Minibinder variants against a polyketide cyclase / dehydrase and lipid transport protein

The target is a polyketide cyclase / dehydrase and lipid transport protein.

Target sequence: MTPIVSTFEVARPPHEVYAYLTDPTRFPEWQPDVARVRVEAGRPAGVGSRFATTRRIGRIEHTTTQEVTRSDPPHGWAARGVDGPFRPGATVTVEPIDGGGSRVTVALEFEGSGIGRLLPLEVIGRMAARSAPRSYQNLRRLLERDT

Starting binder: MSSPLSPRESRRRRRRALRLLREAVRAYRAGDFRRARRALRGIARAVGRHREAREAFTLAVQIAFYAYPEPESRELGDFFLRELRRAQ

A model of the two together, with the target as the first chain:
Amino acid sequence: MTPIVSTFEVARPPHEVYAYLTDPTRFPEWQPDVARVRVEAGRPAGVGSRFATTRRIGRIEHTTTQEVTRSDPPHGWAARGVDGPFRPGATVTVEPIDGGGSRVTVALEFEGSGIGRLLPLEVIGRMAARSAPRSYQNLRRLLERDT
Amino acid sequence: MSSPLSPRESRRRRRRALRLLREAVRAYRAGDFRRARRALRGIARAVGRHREAREAFTLAVQIAFYAYPEPESRELGDFFLRELRRAQ
């Protein structure tokens, strides 16, 4: 399992970038393949929070539930899949750069569980890598325009 | 006349479906679309009405066959969805 790592810059302060990037309810705004997100009620904010992300895959929608495992605003965040045969995970780092902007690193990891161990994870990784520049471009445009 | 499946028989069907998924991918890569269709139909029959297995194998087939740009691959993905509906 090799993580898919992307690094890019946003001309906004780290706390602003972090707050938007790590809010799962905002994923549909900048990730074209995300149809919707639902945050699980009755759980604490930050570490232990859970959210269900529904993505379009081929002719179907597929929903995964992830749990936040790290929440260190405005710098570090991570979540991992906790149910089902397909377990996506993400690690986010936001660092300040000269001029008041931010450098963002996103590491995506994918695991299969049970029957899901037959999932073509290398194909999933290529799809994620192919779509990632558009998602990050959307993110940059939204954050740099909306002040 | 059919009987309800035992837990052991259900596990056997899931293992068979996994082997058929590998066969479907191999057959597609070899250009043997008739064999790929037979394997996909076998998966649909093996998972039957078992909700979790149907969901997992639908995901796996959609990923495997929609990852390629060729129309034949997408047609195989669509074929599987049709076979699943028939197996309900």

All structures and binding outcomes here are computed predictions, with no measurements behind them.

Trial 1 makes the mutation Y66Q in the binder's third helix, where Tyr66 rests against the target's Gly58 and Arg59 and hydrogen-bonds to the arginine. After Y66Q, the binder is predicted to bind more loosely, and the starting design remains the incumbent. The mutant cannot be placed reliably on the target, so it is unclear whether losing the ring or adding the amide is responsible.

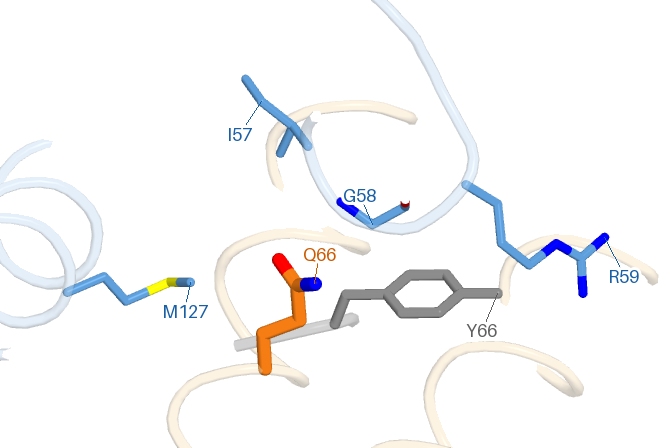
Y66Q beside target Ile57, Gly58, Arg59 and Met127, with the old side chain gray, the new one orange and the target's residues blue. Dashes in these pictures mark polar contacts in a single prediction; some don't hold up in repeat predictions, and the text doesn't count them.

Trial 2, Y66A, cuts the same tyrosine, with its contacts to target Gly58 and Arg59, back to a methyl group. The prediction classes this mutant as roughly affinity-neutral, and the incumbent stays. Ala66 only grazes target Gly58 and Met127, while binder Ile63 gains contact with Met127 and binder Leu81 leaves Arg59. The ring appears dispensable, which suggests that the previous loss has more to do with glutamine itself.

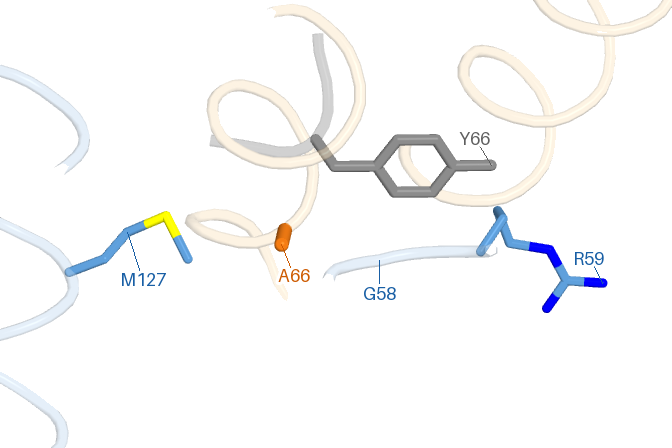
Y66A with target Gly58, Arg59 and Met127.

Trial 3 puts R74K into the binder's fourth helix, where Arg74 only brushes target Arg59. R74K gives a predicted binder far poorer than the incumbent and is dropped. No dependable model of the complex emerges. The positive charge is conserved and the original contact is marginal, so the contacts do not explain a loss this large.

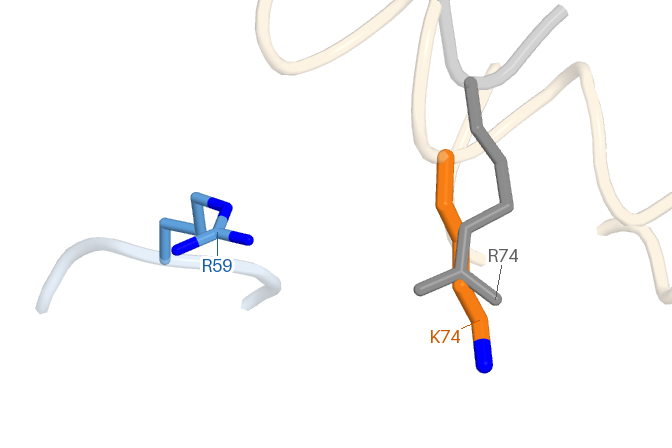
R74K with target Arg59.

Trial 4 tests L18S in the binder's first helix, where Leu18 lies against target Ile115 and Leu118. With this mutation the predicted affinity rises, and the mutant becomes the incumbent. Ser18 gives up those nonpolar contacts for a hydrogen bond to the backbone of Leu118. Its short side chain may let the binder settle differently against this target helix while the hydroxyl satisfies an exposed backbone group.

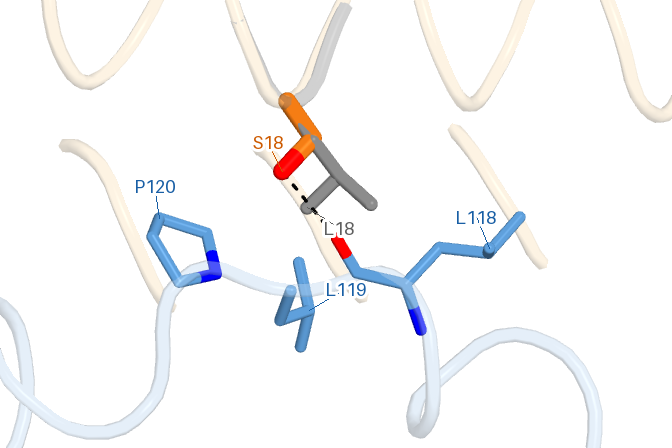
L18S with target Leu118, Leu119 and Pro120, the old binder laid onto the new pose.

Trial 5 makes L59Q in the binder's third helix. In the incumbent, Leu59 sits against target His62 and Phe86. After L59Q, the binder is expected to bind far more loosely, so leucine stays. The mutant has no trustworthy placement to inspect, but a polar amide is plausibly a poor substitute for a hydrocarbon between two aromatic side chains.

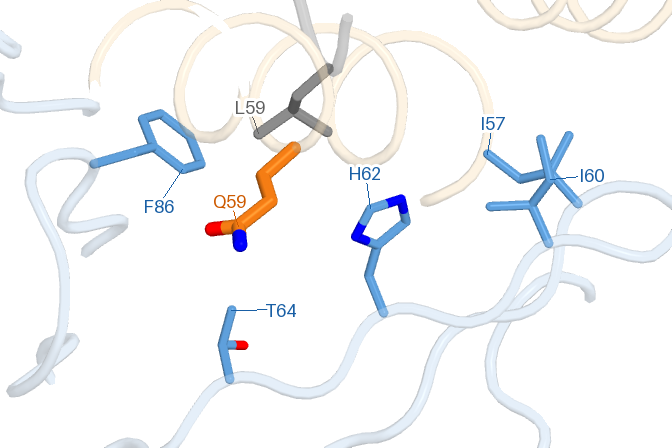
L59Q with target Ile57, Ile60, His62 and Phe86.

Trial 6, L59H, offers target His62 and Phe86 an imidazole ring in place of the leucine that touches them. The computed classification is strongly affinity-reducing, and the mutation is discarded. Again the bound arrangement is uncertain. Histidine and glutamine differ in shape but both carry polar groups that are costly to bury, which points to a need for nonpolar surface here.

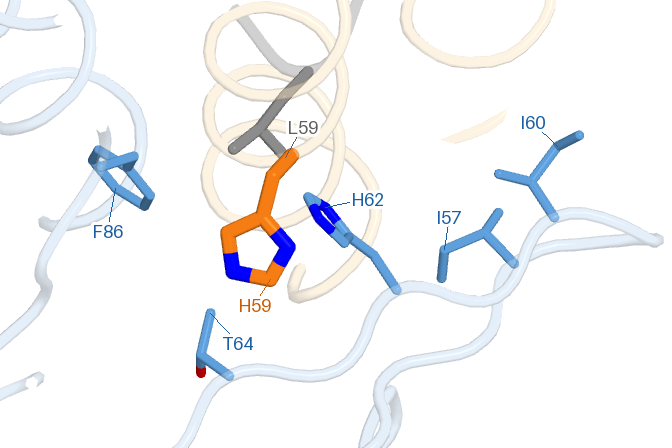
L59H with target Ile57, Ile60, His62 and Phe86.

Trial 7 is S18W, replacing the binder serine that hydrogen-bonds to the backbone of target Leu118. S18W is predicted to make a poorer binder than the incumbent, which keeps its serine. Trp18 leans on Leu118 but lacks the hydrogen bond. Like the original leucine, it may be too bulky for the close approach that serine allows.

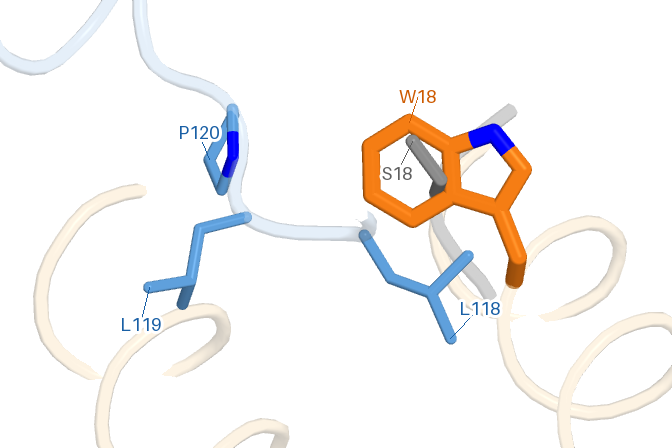
S18W with target Leu118, Leu119 and Pro120.

Trial 8 introduces L21M one turn along the binder's first helix, where Leu21 touches target Pro120. With this change the modelled affinity holds steady, and the incumbent is retained. Met21 meets the same proline, so the two similarly sized nonpolar side chains seem to do the same job.

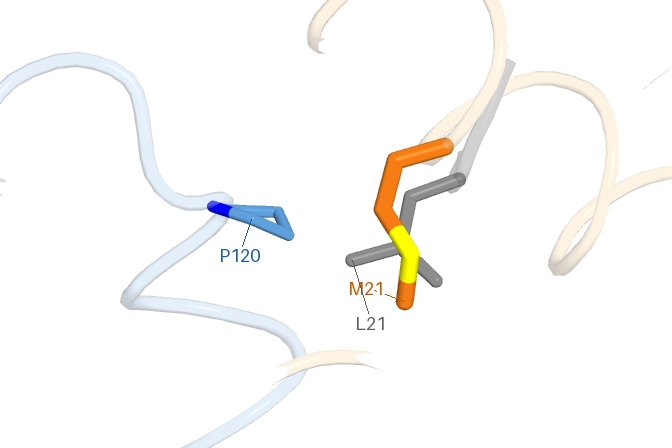
L21M with target Pro120.

Trial 9, L59Y, returns to the binder leucine that contacts target His62 and Phe86. After L59Y, the binder is predicted to bind more loosely, and the mutation is left out. Tyr59 keeps both partners and adds target Ile57. Elsewhere, binder Val25 reaches target Met127, and binder Arg29 moves away from the like charge of target Arg126. These apparent gains do not explain the loss. Tyrosine does cost less than glutamine or histidine, perhaps because it supplies nonpolar surface, though in a shape that fits less well than leucine's.

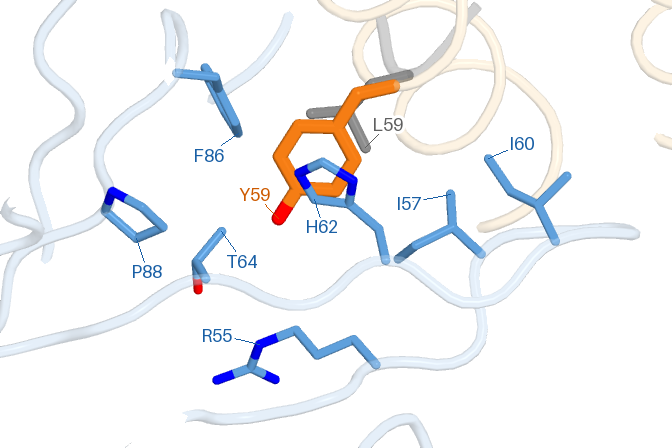
L59Y with target Ile57, His62, Phe86 and their neighbours.

Trial 10 makes Q62E in the binder's third helix. Gln62 lies against target Ile57 and Ile60 and hydrogen-bonds to the backbone of target Arg59. The mutant is classed as affinity-reducing in the prediction and is not kept. Glu62 preserves these contacts, but binder Tyr66 loses its hydrogen bond to Arg59 and binder Leu81 loses touch with it. Y66A sheds those same interactions without penalty, so the likelier cost is a charge placed against two isoleucines.

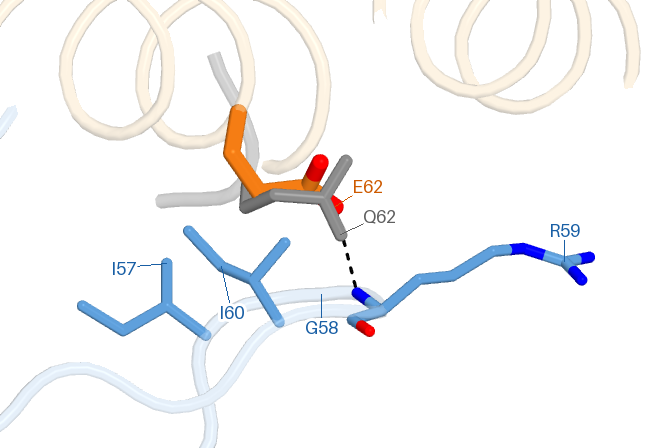
Q62E with target Ile57, Gly58, Arg59 and Ile60.

Trial 11 tries T58I in the same helix, where binder Thr58 scarcely reaches target Ile60. T58I leaves the binder on par with the incumbent in predicted binding and is not adopted. Ile58 makes fuller contact with Ile60, but extra nonpolar contact at this spot seems to be worth little.

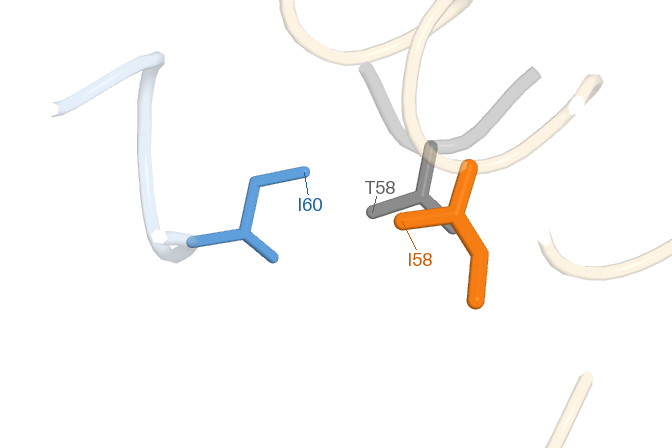
T58I with target Ile60.

Trial 12 is A56W, also in the third helix, where the methyl group of binder Ala56 meets target Pro85. With tryptophan there, the computed affinity falls sharply, and alanine stays. The mutant finds no convincing position on the target. A reasonable inference is that the indole needs more room than the site offers and holds the helix away.

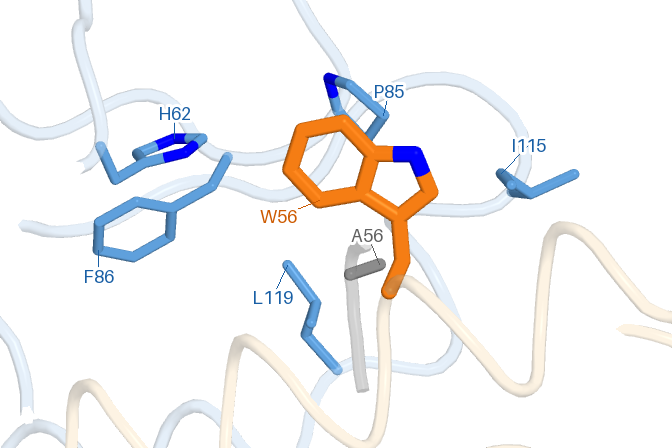
A56W with target Pro85, Phe86, Ile115 and Leu119.

Trial 13 places Y68Q in the loop after the binder's third helix, where Tyr68 rests on target Arg130. After Y68Q, the binder is predicted to bind tighter, and the new incumbent carries both L18S and Y68Q. Gln68 contacts target Met127, and binder Arg29 is no longer close to target Arg126. A slimmer, more flexible side chain may fit this target helix better. Reduced charge repulsion could also help, although the same relief is not enough in L59Y.

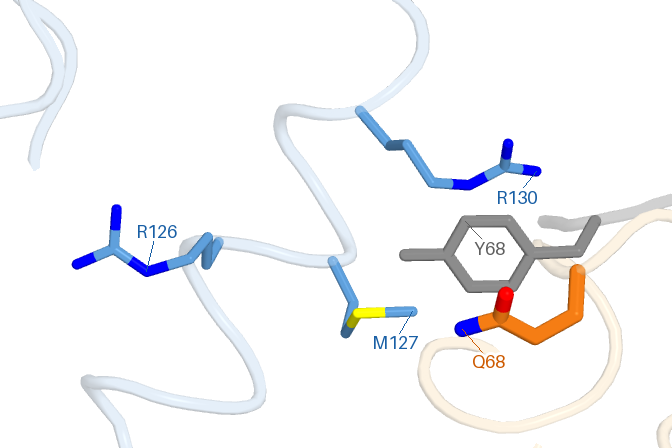
Y68Q with target Arg126, Met127 and Arg130.

Trial 14, A56V, enlarges the binder alanine that touches target Pro85. Its predicted class is affinity-neutral, so the incumbent stands. Val56 contacts target Pro85, Ile115 and Leu119. Binder Tyr28 and Glu52 gain contacts with target Met127 and Ile115 respectively, and binder Gln68 hydrogen-bonds to the Met127 backbone, while binder Gln62 loses its bond to the backbone of target Arg59. The site apparently has room for valine, though the added contacts bring no net benefit.

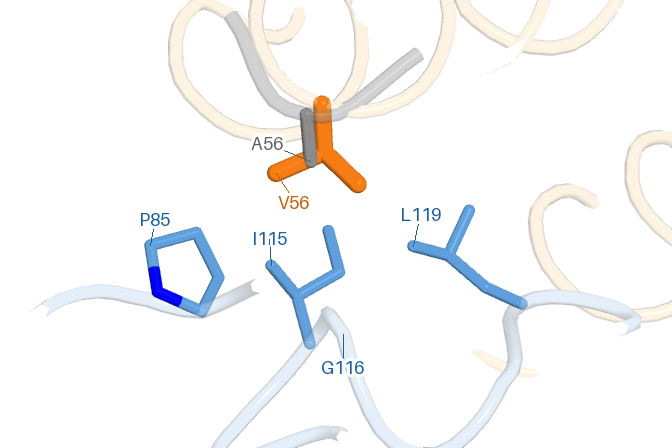
A56V with target Pro85, Ile115, Gly116 and Leu119.

Trial 15 makes S18N. In the incumbent, binder Ser18 both touches target Leu118 and hydrogen-bonds to its backbone. S18N is expected to give a poorer binder than the incumbent and is set aside. Asn18 keeps the hydrogen bond but lies against target Pro120 instead. The bond alone therefore seems insufficient: serine outranks leucine, tryptophan and asparagine, and its small size is the simplest common explanation.

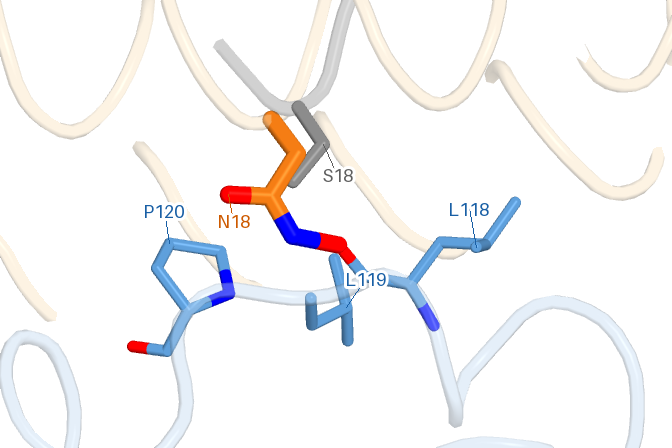
S18N with target Leu118, Leu119 and Pro120.

Trial 16 introduces I63P in the binder's third helix, where Ile63 contacts target Ile57, Phe86, Ile124, Met127 and Ala128. Through this mutation the predicted affinity rises greatly, and I63P joins L18S and Y68Q in the incumbent. Pro63 retains Phe86, Ile124 and Ala128. In the binder's first helix, Arg15 now reaches target Leu118, and Tyr28 and Arg29 reach Met127. Binder Gln62 and Tyr66 lose their hydrogen bonds to target Arg59, and Gln62 also leaves target Ile60. Proline usually disrupts a helix because it lacks a backbone amide hydrogen. Here its compact ring, or a bend it induces, may reseat the binder and bring the first helix closer to the target.

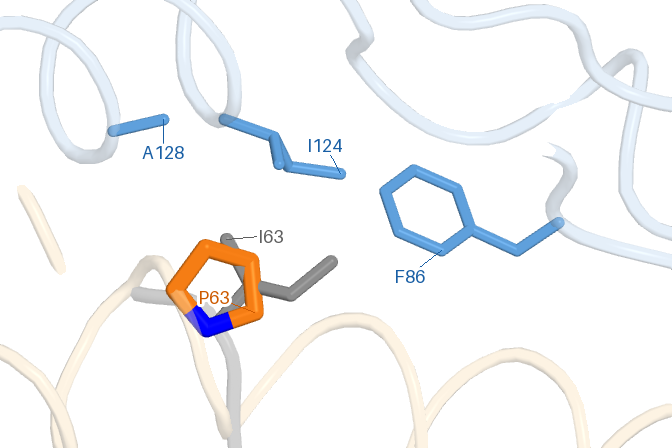
I63P with target Phe86, Ile124 and Ala128, the old binder laid onto the new pose.

Trial 17 tests V25W in the binder's first helix, where Val25 sits against target Val123 and Met127. After V25W, the binder is modelled as binding far more loosely, and valine is kept. Trp25 holds both contacts and adds target Arg130, while binder Leu21 and Ala64 gain Met127. However, binder Arg15 leaves target Leu118, and binder Tyr28 and Arg29 leave Met127. These are the contacts that arrive with I63P, so the large ring probably levers the first helix out of that arrangement.

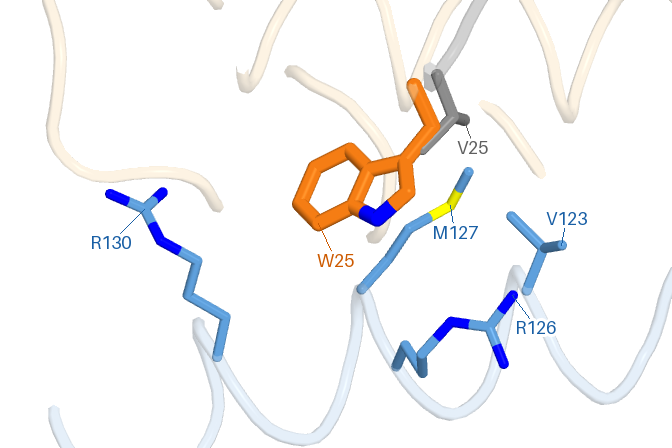
V25W with target Val123, Arg126, Met127 and Arg130.

Trial 18, P69L, changes a binder loop proline that makes only glancing contact with target Arg130. The prediction classes the mutant as strongly affinity-reducing, and Pro69 stays. The modelled complex is too uncertain to supply new contacts, and so slight an original contact does not explain the loss. Proline's rigidity may instead hold the loop in a useful shape.

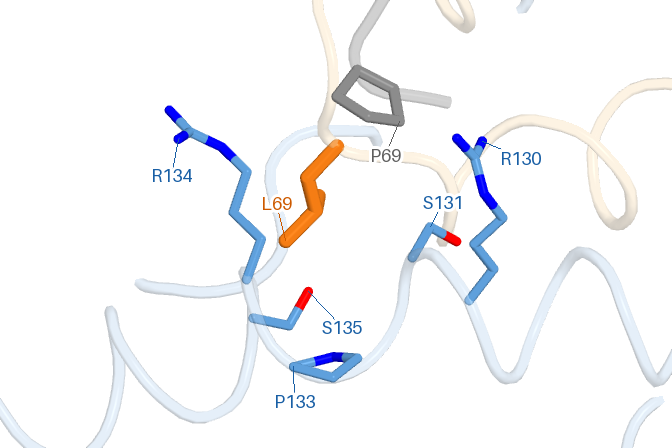
P69L with target Arg130, Ser131, Pro133 and Arg134, the variant laid onto the earlier design's pose.

Trial 19 makes E52V early in the binder's third helix, where Glu52 touches target Ile115. E52V gives a binder predicted to be on par with the incumbent and is not carried forward. Val52 keeps Ile115 and adds target Pro85. The position seems tolerant, since trading its charge for more nonpolar contact makes little difference.

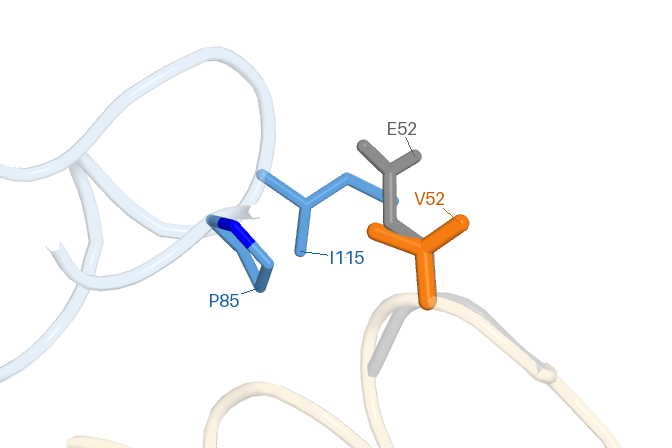
E52V with target Pro85 and Ile115.

The best design overall is the incumbent from trial 16, which carries L18S, I63P and Y68Q. It is predicted to bind far better than the starting design, and its interface is modelled with confidence.

Final binder: MSSPLSPRESRRRRRRASRLLREAVRAYRAGDFRRARRALRGIARAVGRHREAREAFTLAVQPAFYAQPEPESRELGDFFLRELRRAQ

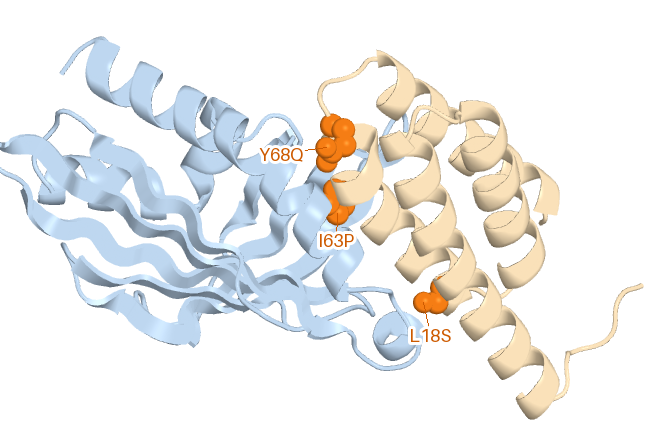
The whole final complex, with the target pale blue, the binder pale orange and the side chains that differ from the start as orange spheres.

The predictions favor a binder that lays two helices across a largely nonpolar target surface. On the binder's third helix, Ala56 meets target Pro85 and Leu119, Leu59 meets His62, Pro85 and Phe86, and Pro63 meets Phe86, Ile124 and Ala128. Position 56 should stay small, as alanine or valine, position 59 does best with leucine, and position 63 prefers proline to isoleucine. On the binder's first helix, position 18 favors a small serine that hydrogen-bonds to the backbone of target Leu118. Leucine or methionine suits position 21 against target Pro120, and valine suits position 25 against target Val123 and Met127.

Polar interactions complete the modelled interface in the binder's loop. Gln68 hydrogen-bonds to target Arg130 and the backbone of target Met127, and binder Glu70, which no trial tests, forms a salt bridge with Arg130. Binder Pro69 and Arg74 are worth keeping despite little direct contact, whereas positions 52 and 58 accept nonpolar replacements without gain.

The predictions disfavor tryptophan at binder positions 25 and 56, larger side chains at 18, polar or aromatic replacements at 59, glutamate at 62 and glutamine at 66. Added contacts alone are a poor guide on this target, where predicted binding seems to depend more on side chains compact enough to let both helices sit close.